# Reshaping an antibody Fv against a GFA family protein

The starting design is an antibody Fv modelled against strands and loops of a GFA family protein from Pseudomonadota. Every structure and binding effect described here comes from computation, and none has been measured.

Target sequence: MERTASCLCGDLRITVDGDPAQVNMCSCTECQRRSGSAFQLGTFFQESQIKAIEGESRIYTRTGGSGNAIDLHFCPTCGVSVYFRPAARPSIVGIHGGCFADPDFPAPNTAGWNKHKHDWVVIPDGTEGFDENPQ

Starting design: VH: EVQLVQSGAEVKKPGESLKISCKGSGYDFTKRYIGWVRQMPGKGLEWMGIIWPRDSYTRYSPSFQGQVTISADKSISTAYLQWSSLKASDTAMYYCARRSKDSLTQALAIWGQGTMVTVSS VL: DIQMTQSPSTLSASVGDRVTITCRASQSISSYLAWYQQRPGKAPKLLIYKASTLESGVPSRFSGSGSGTEFTLTISSLQPDDFATYYCQHGNSSSYWITFGQGTKVEIK

A model of the two together, with the target as the first chain:
């Protein structure tokens, strides 16, 4: 099963095959800021699942609190961030779940940084919650 | 038909300035990076840097940072490589190139024909 | 930084020979490898991308294989137009970096 995530204007697209290994609701303040949302829906795939990347991205590199770099790939035309690559896990690609725009996309199995979660955000049944990063 | 057409060969003396060009056609020039590649005589291919023509966002390979200027004029679909003061060691073939539609491997599917730059006394 | 090392640097072959060129990456690059042919005085021409996918218009005598750190380009039956220099190339989608191997020259025996 192929899944395609896209920026708003359609210029930047990433196509993967199969299911994500992890779907995480991250409520840390960095994820809130970079998503512009109450949480970031991070979807994580193996590098080998990537079938195509179409269009060009611009990269914003951020070093997190752990000292590990994360490369955020965004559309140079419309500014939407579509996927990201954590330097510490080079076999993994992260895709912002909203960029699939698919209401049937798999639900989160983890919810990280719940200590910064907005009170009105409800963690779905079956989702394992954590005060900080999921284990 | 997607094409990159480069300016003609140049013979220069050390200390002179030079600007060579790469004109793209057959696609939206503002929506693809243009990259530059150097090939010194008898040597391999070296990536120099890229430009996003829409806003002139430019990134250089570390060994070329400060050595050349990459620029573009999107109104005429043209990218440029420029030296303010040429050295004999700048003698090389210079190619512009564009990535394929599938950017996963960053393969360079479209190449200009090359511009030979010769710098000698 | 990822280093790309080709072997051999030069090989001599005759028309009809099977030719194999290898490219080794200093760390795993999955299948993110391309192969180019450069005839004397000409621009490089893309042959193969994603390690094994033929670029449109490339003759089927060219094939690529490998993943991780070790890759090969094979010419099943060498033709006169195949006497050229061949380059491997890695481009990581997580950066703007493009890295070429040092090249393999295929010469007439």
């Amino acid at each position: 099963m192929e899944r395609t995530a896209s920026c708003l204007c359609g210029d930047l697209r990433i196509t993967v095959d199969g299911d994500p290994a992890q779907v995480n609701m991250c409520s840390c303040t960095e994820c809130q800021r970079r998503s512009g949302s109450a949480f970031q829906l991070g979807t994580f795939f193996q590098e080998s699942q990537i079938k195509a990347i179409e269009g060009e991205s611009r990269i914003y590199t951020r070093t997190g609190g752990s000292g590990n770099a994360i490369d955020l790939h965004f559309c140079p035309t419309c500014g939407v961030s579509v996927y990201f690559r954590p330097a510490a896990r080079p076999s993994i690609v992260g895709i912002h779940g909203g960029c699939f725009a698919d209401p049937d996309f798999p639900a989160p199995n983890t919810a990280g940084w719940n200590k910064h979660k907005h009170d009105w955000v409800v963690i779905p049944d079956g989702t394992e919650g954590f005060d900080e990063n999921p284990q | 038909e997607v094409q990159l057409v480069q300016s003609g060969a140049e013979v220069k003396k050390p200390g002179e300035s030079l600007k060579i060009s790469c004109k793209g056609s057959g696609y939206d020039f503002t929506k693809r990076y243009i990259g530059w590649v150097r090939q010194m005589p008898g040597k391999g291919l070296e990536w120099m840097g890229i430009i996003w023509p829409r806003d002139s966002y430019t990134r250089y390979s570390p060994s070329f940072q400060g050595q050349v200027t990459i620029s573009a004029d999107k109104s005429i679909s043209t990218a440029y490589l420029q030296w303010s003061s040429l050295k004999a060691s700048d003698t090389a073939m210079y190619y512009c190139a564009r990535r394929s539609k599938d950017s996963l491997t960053q393969a360079l599917a479209i190449w200009g024909q090359g511009t030979m730059v010769t710098v000698s006394s | 930084d990822i280093q790309m090392t080709q072997s051999p640097s030069t090989l001599s072959a005759s028309v009809g020979d099977r030719v194999t060129i290898t490219c080794r990456a200093s760390q795993s690059i999955s299948s993110y490898l391309a192969w180019y042919q450069q005839r004397p005085g000409k621009a490089p021409k893309l042959l193969i991308y994603k390690a094994s996918t033929l670029e449109s218009g490339v003759p089927s005598r060219f094939s690529g294989s490998g993943s991780g750190t070790e890759f090969t380009l094979t010419i099943s039956s060498l033709q006169p137009d195949d006497f050229a220099t061949y380059y491997c190339q890695h481009g990581n989608s997580s950066s703007y970096w493009i890295t070429f191997g040092q090249g393999t020259k295929v010469e007439i025996k």

Numbering runs sequentially along each chain, without an antibody scheme. Antibody residues are marked VH or VL.

Much of VH gathers around target Glu56. VH Arg32 and Arg99 form salt bridges with it, while VH Tyr33 and Trp52 lie against it. Nearby, VH Asp55 pairs with target Arg58, which also supports VH Tyr57. VH Lys31 pairs with target Asp11, and VH Arg54 rests on target Thr77.

In CDR-H3, VH Ser103 hydrogen-bonds to the target backbone at Ile53 and Gly55, and VH Leu104 meets target Ile50 and Ile53. VL Tyr32 engages target Glu47, VL Ser93 reaches target His73 and Arg85, and VL Tyr96 sits on target Ile59.

Each mutant is built from the best design so far, called the reference, and compared with it.

## VH D55N

Compared with the starting design, VH D55N is predicted to bind far more weakly. In CDR-H2, Asp55 forms a salt bridge with target Arg58. Asparagine has nearly the same shape but no charge, and the mutant has no reliably modelled pose. This suggests that the charge matters, and Asp55 stays.

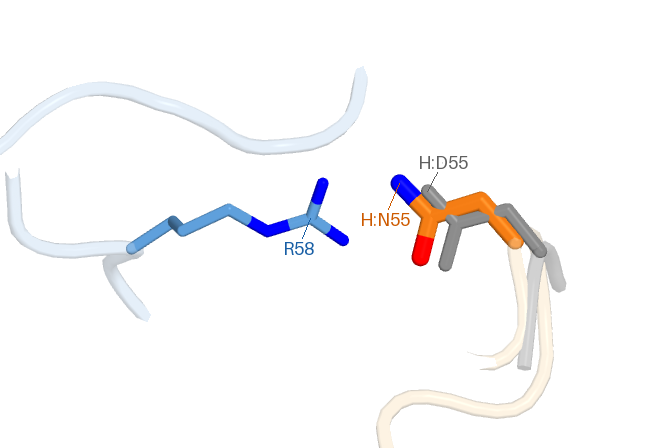
VH D55N laid onto the reference pose beside target Arg58, with the old side chain gray, the new one orange and the target blue. Here and below, any dashes link polar atoms that lie close in one sampled model; the discussion ignores those that don't recur across predictions.

## VH L104Q/VL Y96G

With VH L104Q/VL Y96G in place, predicted binding is much worse. VH Leu104 lies against target Ile50 and Ile53, while VL Tyr96 covers target Ile59 and hydrogen-bonds to its backbone. Glutamine brings polarity to a hydrophobic patch, and glycine removes a side chain altogether. No dependable pose emerges, and either substitution could be responsible, so neither is kept.

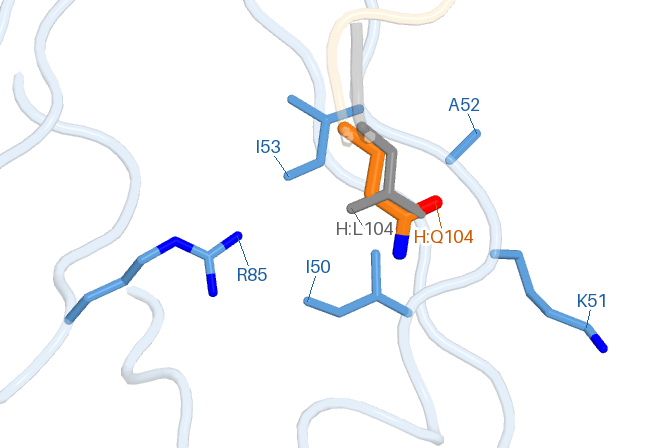
VH L104Q with target Ile50, Lys51, Ala52, Ile53 and Arg85.

## VL S93Q

VL S93Q is computed to be about as effective a binder as the reference. This CDR-L3 position keeps its backbone hydrogen bond to target His73, but now leans against target Arg85 instead of hydrogen-bonding to it. Elsewhere, VH Asp102 gains a hydrogen bond to the backbone of target Ile53. The exchange brings no clear benefit, and serine stays.

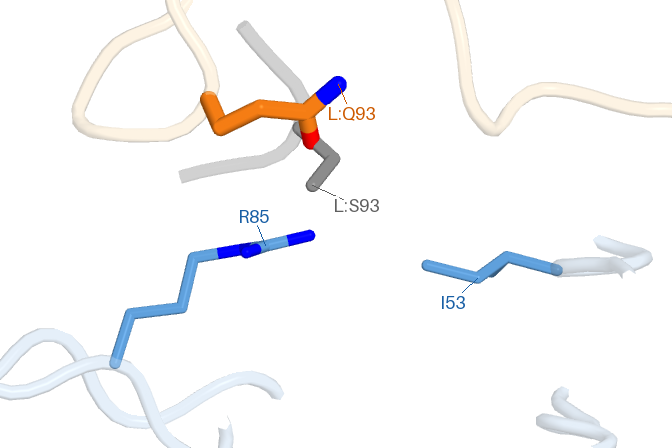
VL S93Q with target Ile53 and Arg85.

## VL S30L

Introducing VL S30L raises predicted affinity. Ser30 in CDR-L1 makes no lasting contact, whereas leucine reaches target Glu47. Glutamate has a hydrocarbon stem below its charged tip, and covering it may explain the gain. The hydrogen bond from VH Asp102 to target Ile53 appears again, though it brought no evident advantage in the previous mutant. This design becomes the reference.

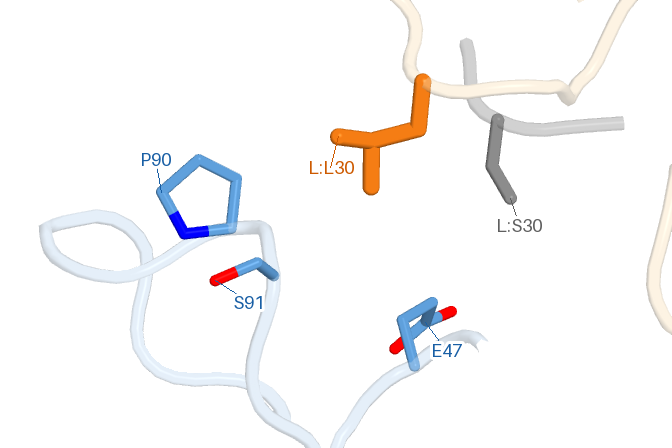
VL S30L with target Glu47, Pro90 and Ser91.

## VH D102N

Set against the new reference, VH D102N is predicted to bind about the same. Asp102 in CDR-H3 touches target Ala52 and hydrogen-bonds to the backbone of target Ile53. Asparagine keeps the bond but loses the Ala52 contact. The charge seems dispensable here, and the reference is unchanged.

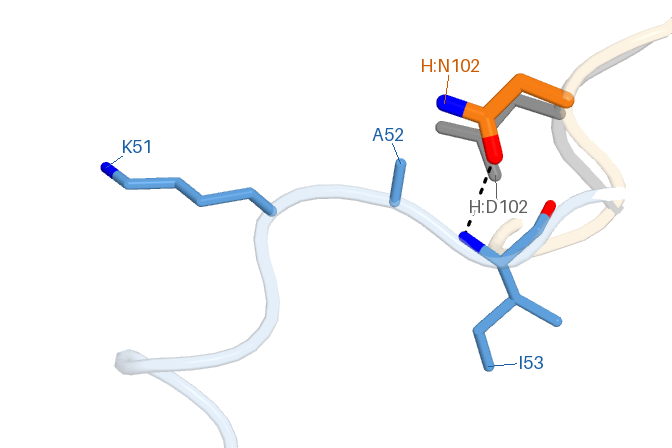
VH D102N with target Lys51, Ala52 and Ile53.

## VH R99Y

With VH R99Y, the antibody is expected to bind far worse. Arg99 in CDR-H3 forms a salt bridge with target Glu56, which a neutral, rigid ring cannot reproduce. The mutant cannot be placed on the target with confidence, so lost charge and poor fit both remain possible causes. The substitution is dropped.

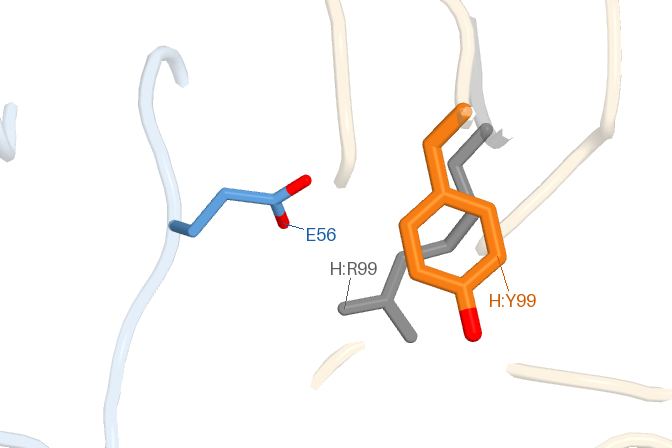
VH R99Y with target Glu56.

## VH D55W

VH D55W is modelled as a much weaker binder than the reference. A bulky indole replaces the carboxylate that pairs with target Arg58, and no trustworthy pose results. Crowding may contribute, but the small asparagine also fares badly, so loss of charge is the simplest shared explanation. Aspartate stays.

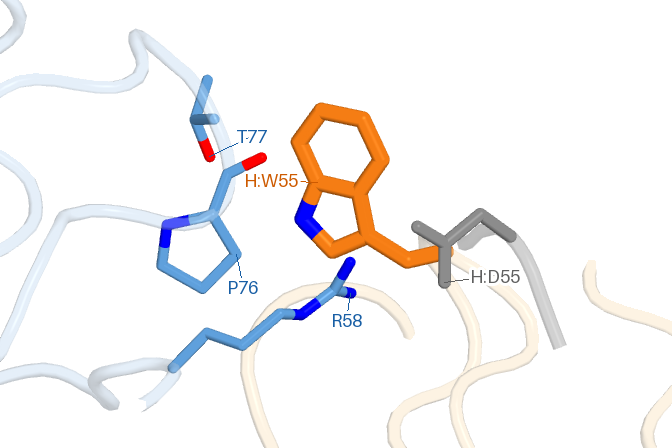
VH D55W laid onto the reference pose, with target Arg58, Pro76 and Thr77.

## VH Y33D

Introducing VH Y33D sharply lowers predicted affinity. Tyr33 in CDR-H1 lies against target Glu56, bonds to it through its own backbone, and also hydrogen-bonds to the backbone of target Ser57. The mutant's pose is uncertain. Aspartate probably sacrifices the ring's packing while putting a negative charge beside Glu56. Tyrosine is retained.

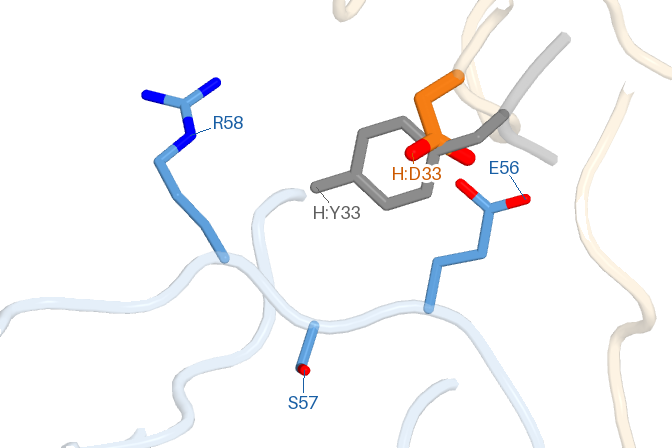
VH Y33D with target Glu56, Ser57 and Arg58.

## VH R99K/D102N

Relative to the reference, VH R99K/D102N is predicted to bind more tightly. VH Lys99 preserves the salt bridge with target Glu56, and VH Asn102 preserves both the contact with target Ala52 and the hydrogen bond to the Ile53 backbone.

These unchanged contacts do not explain the gain. D102N alone makes little difference, which points to the lysine or to the combination, but R99K is not tested separately. Both substitutions join VL S30L in the reference.

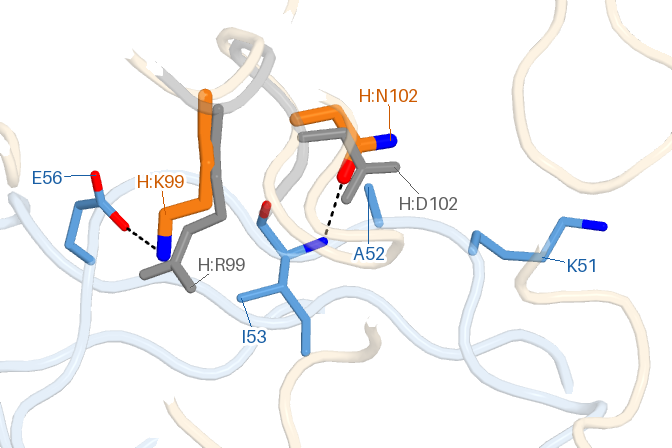
VH R99K/D102N with target Lys51, Ala52, Ile53 and Glu56.

## VH K99R/VL L30Y

With VH K99R/VL L30Y in place, computed binding is worse. The restored arginine still pairs with target Glu56, and tyrosine rests on target Glu47 as leucine does, so the contacts offer no clear cause. The result fits a preference for lysine at VH 99, but the larger ring at VL 30 could also carry a cost. The reference stands.

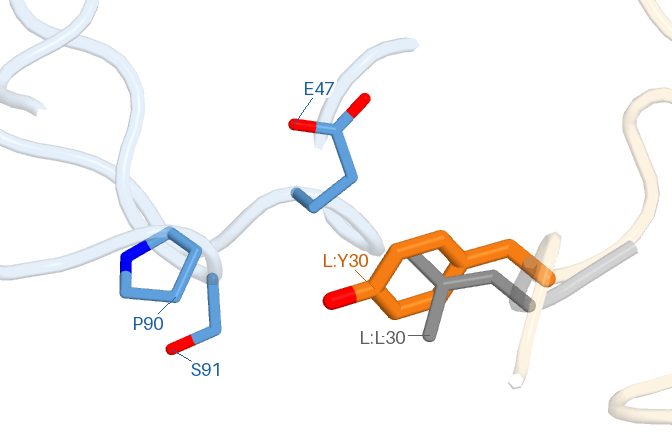
VL L30Y with target Glu47, Pro90 and Ser91.

## VL S31T/S93D

VL S31T/S93D is predicted to be roughly as good a binder as the reference. VL 31, in CDR-L1, makes no persistent contact as either serine or threonine. At VL 93, aspartate turns a hydrogen bond with target Arg85 into a salt bridge, nestles against target His73 and Arg85, and hydrogen-bonds to target Tyr83.

Richer contacts need not mean a better design. The cost of stripping water from a carboxylate may offset them here, although an effect of S31T cannot be excluded. Neither is carried forward.

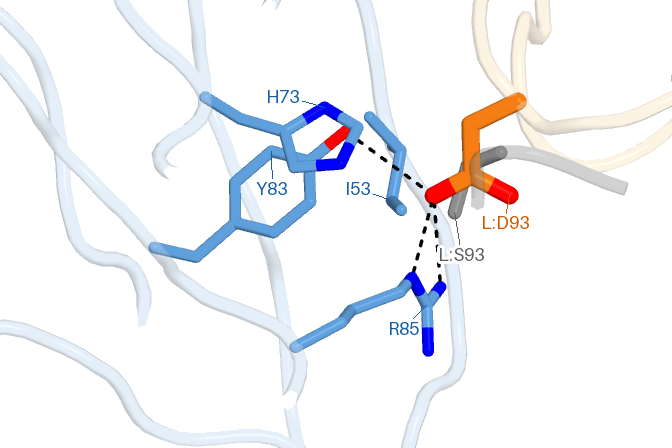
VL S93D with target Ile53, His73, Tyr83 and Arg85.

## VH K31R/N102V

Introducing VH K31R/N102V greatly lowers modelled affinity. In CDR-H1, arginine keeps the salt bridge to target Asp11 but loses lysine's packing. Valine touches target Ile53, Glu54 and Gly55, but lacks asparagine's hydrogen bond to the Ile53 backbone.

The changes spread. VH Ser103 loses its hydrogen bonds with target Ile53, and VH Tyr33 loses its backbone bond to target Glu56. New contacts from VH Leu104, VL Tyr32 and VL Ser93, to target Glu47, Arg85 and His73 respectively, do not compensate. A shifted CDR-H3 is a plausible cause, though neither substitution can be singled out. Both are dropped.

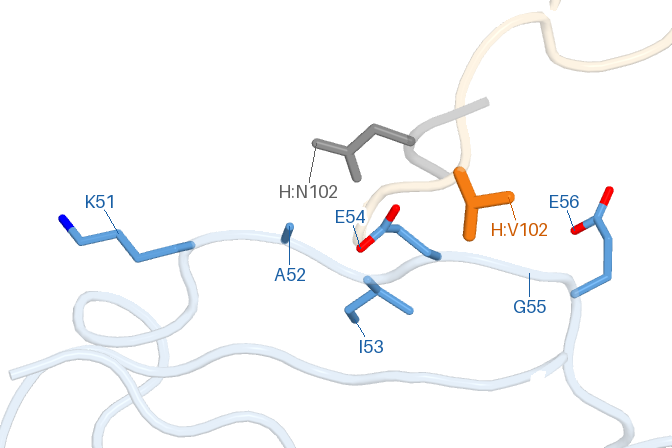
VH N102V with target Lys51 through Glu56.

## VH S103T

Against the reference, VH S103T is expected to bind more tightly. Like serine, threonine pairs backbone to backbone with target Ile53 and also hydrogen-bonds to the main chain of target Ile53 and Gly55. The contacts therefore do not account for the gain, though threonine's branched side chain may steady the loop. This mutant becomes the reference.

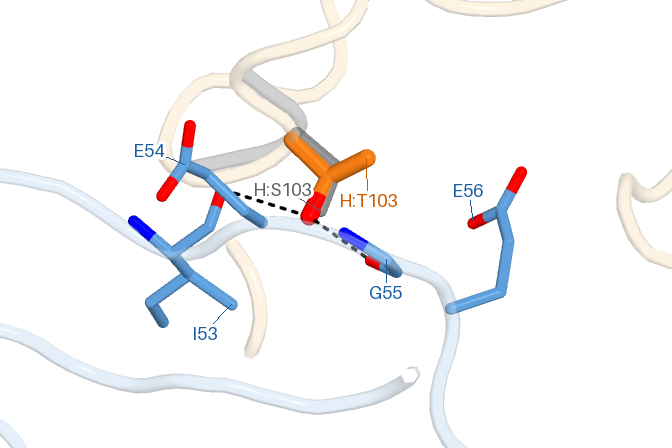
VH S103T with target Ile53, Glu54, Gly55 and Glu56.

## VH K31I/R54T

With VH K31I/R54T, predicted binding is worse. Isoleucine gives up lysine's salt bridge and only grazes target Asp11, Glu56 and Thr77. VH Arg54 in CDR-H2 just brushes target Pro76 and Thr77 in this reference, and threonine makes no sustained contact. The lost salt bridge seems the likelier cause, but the paired substitutions leave this unproven. Neither is kept.

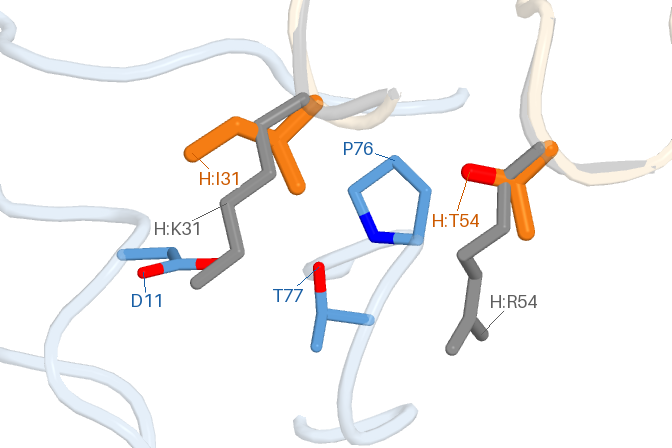
VH K31I/R54T with target Asp11, Pro76 and Thr77.

## The resulting design

The best design carries VH R99K/D102N/S103T and VL S30L. It is predicted to bind far better than the starting design, and its interface is modelled with confidence.

Final sequence: VH: EVQLVQSGAEVKKPGESLKISCKGSGYDFTKRYIGWVRQMPGKGLEWMGIIWPRDSYTRYSPSFQGQVTISADKSISTAYLQWSSLKASDTAMYYCARKSKNTLTQALAIWGQGTMVTVSS VL: DIQMTQSPSTLSASVGDRVTITCRASQSILSYLAWYQQRPGKAPKLLIYKASTLESGVPSRFSGSGSGTEFTLTISSLQPDDFATYYCQHGNSSSYWITFGQGTKVEIK

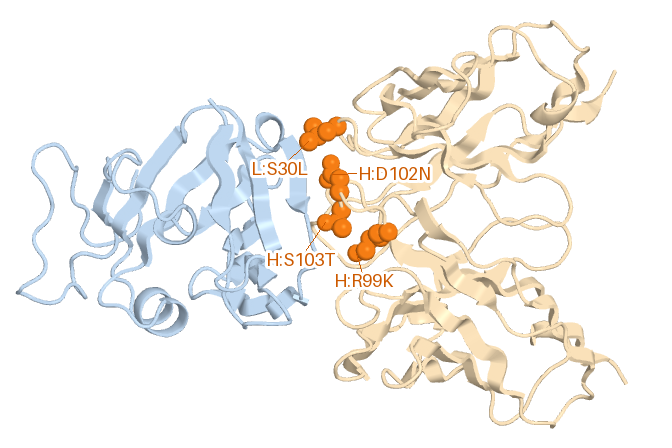
The whole final complex, with the target pale blue, the antibody pale orange and the side chains that differ from the start as orange spheres.

## What this target wants from a binder

The predictions favor complementary charges: aspartate at VH 55 for target Arg58, a positive residue at VH 99 for target Glu56, with lysine apparently preferable, and probably lysine at VH 31 for target Asp11. VH Tyr33 supplies aromatic packing beside Glu56, accompanied by the untested VH Arg32 and Trp52.

Along the target backbone around Ile53, they favor compact hydrogen-bonding side chains, with asparagine or aspartate at VH 102 and threonine at VH 103. Leucine at VL 30 adds packing against target Glu47. VH Leu104 and VL Tyr96, tested only together, appear worth keeping against the target's isoleucines. VL 93 accepts other polar residues without a clear gain.

The predictions disfavor removing the charge from these salt bridges, placing an acid beside target Glu56, stripping away hydrophobic contacts, and trading CDR-H3's hydrogen bonds for packing. The favored substitutions preserve the existing polar network and add contact where a side chain previously made none.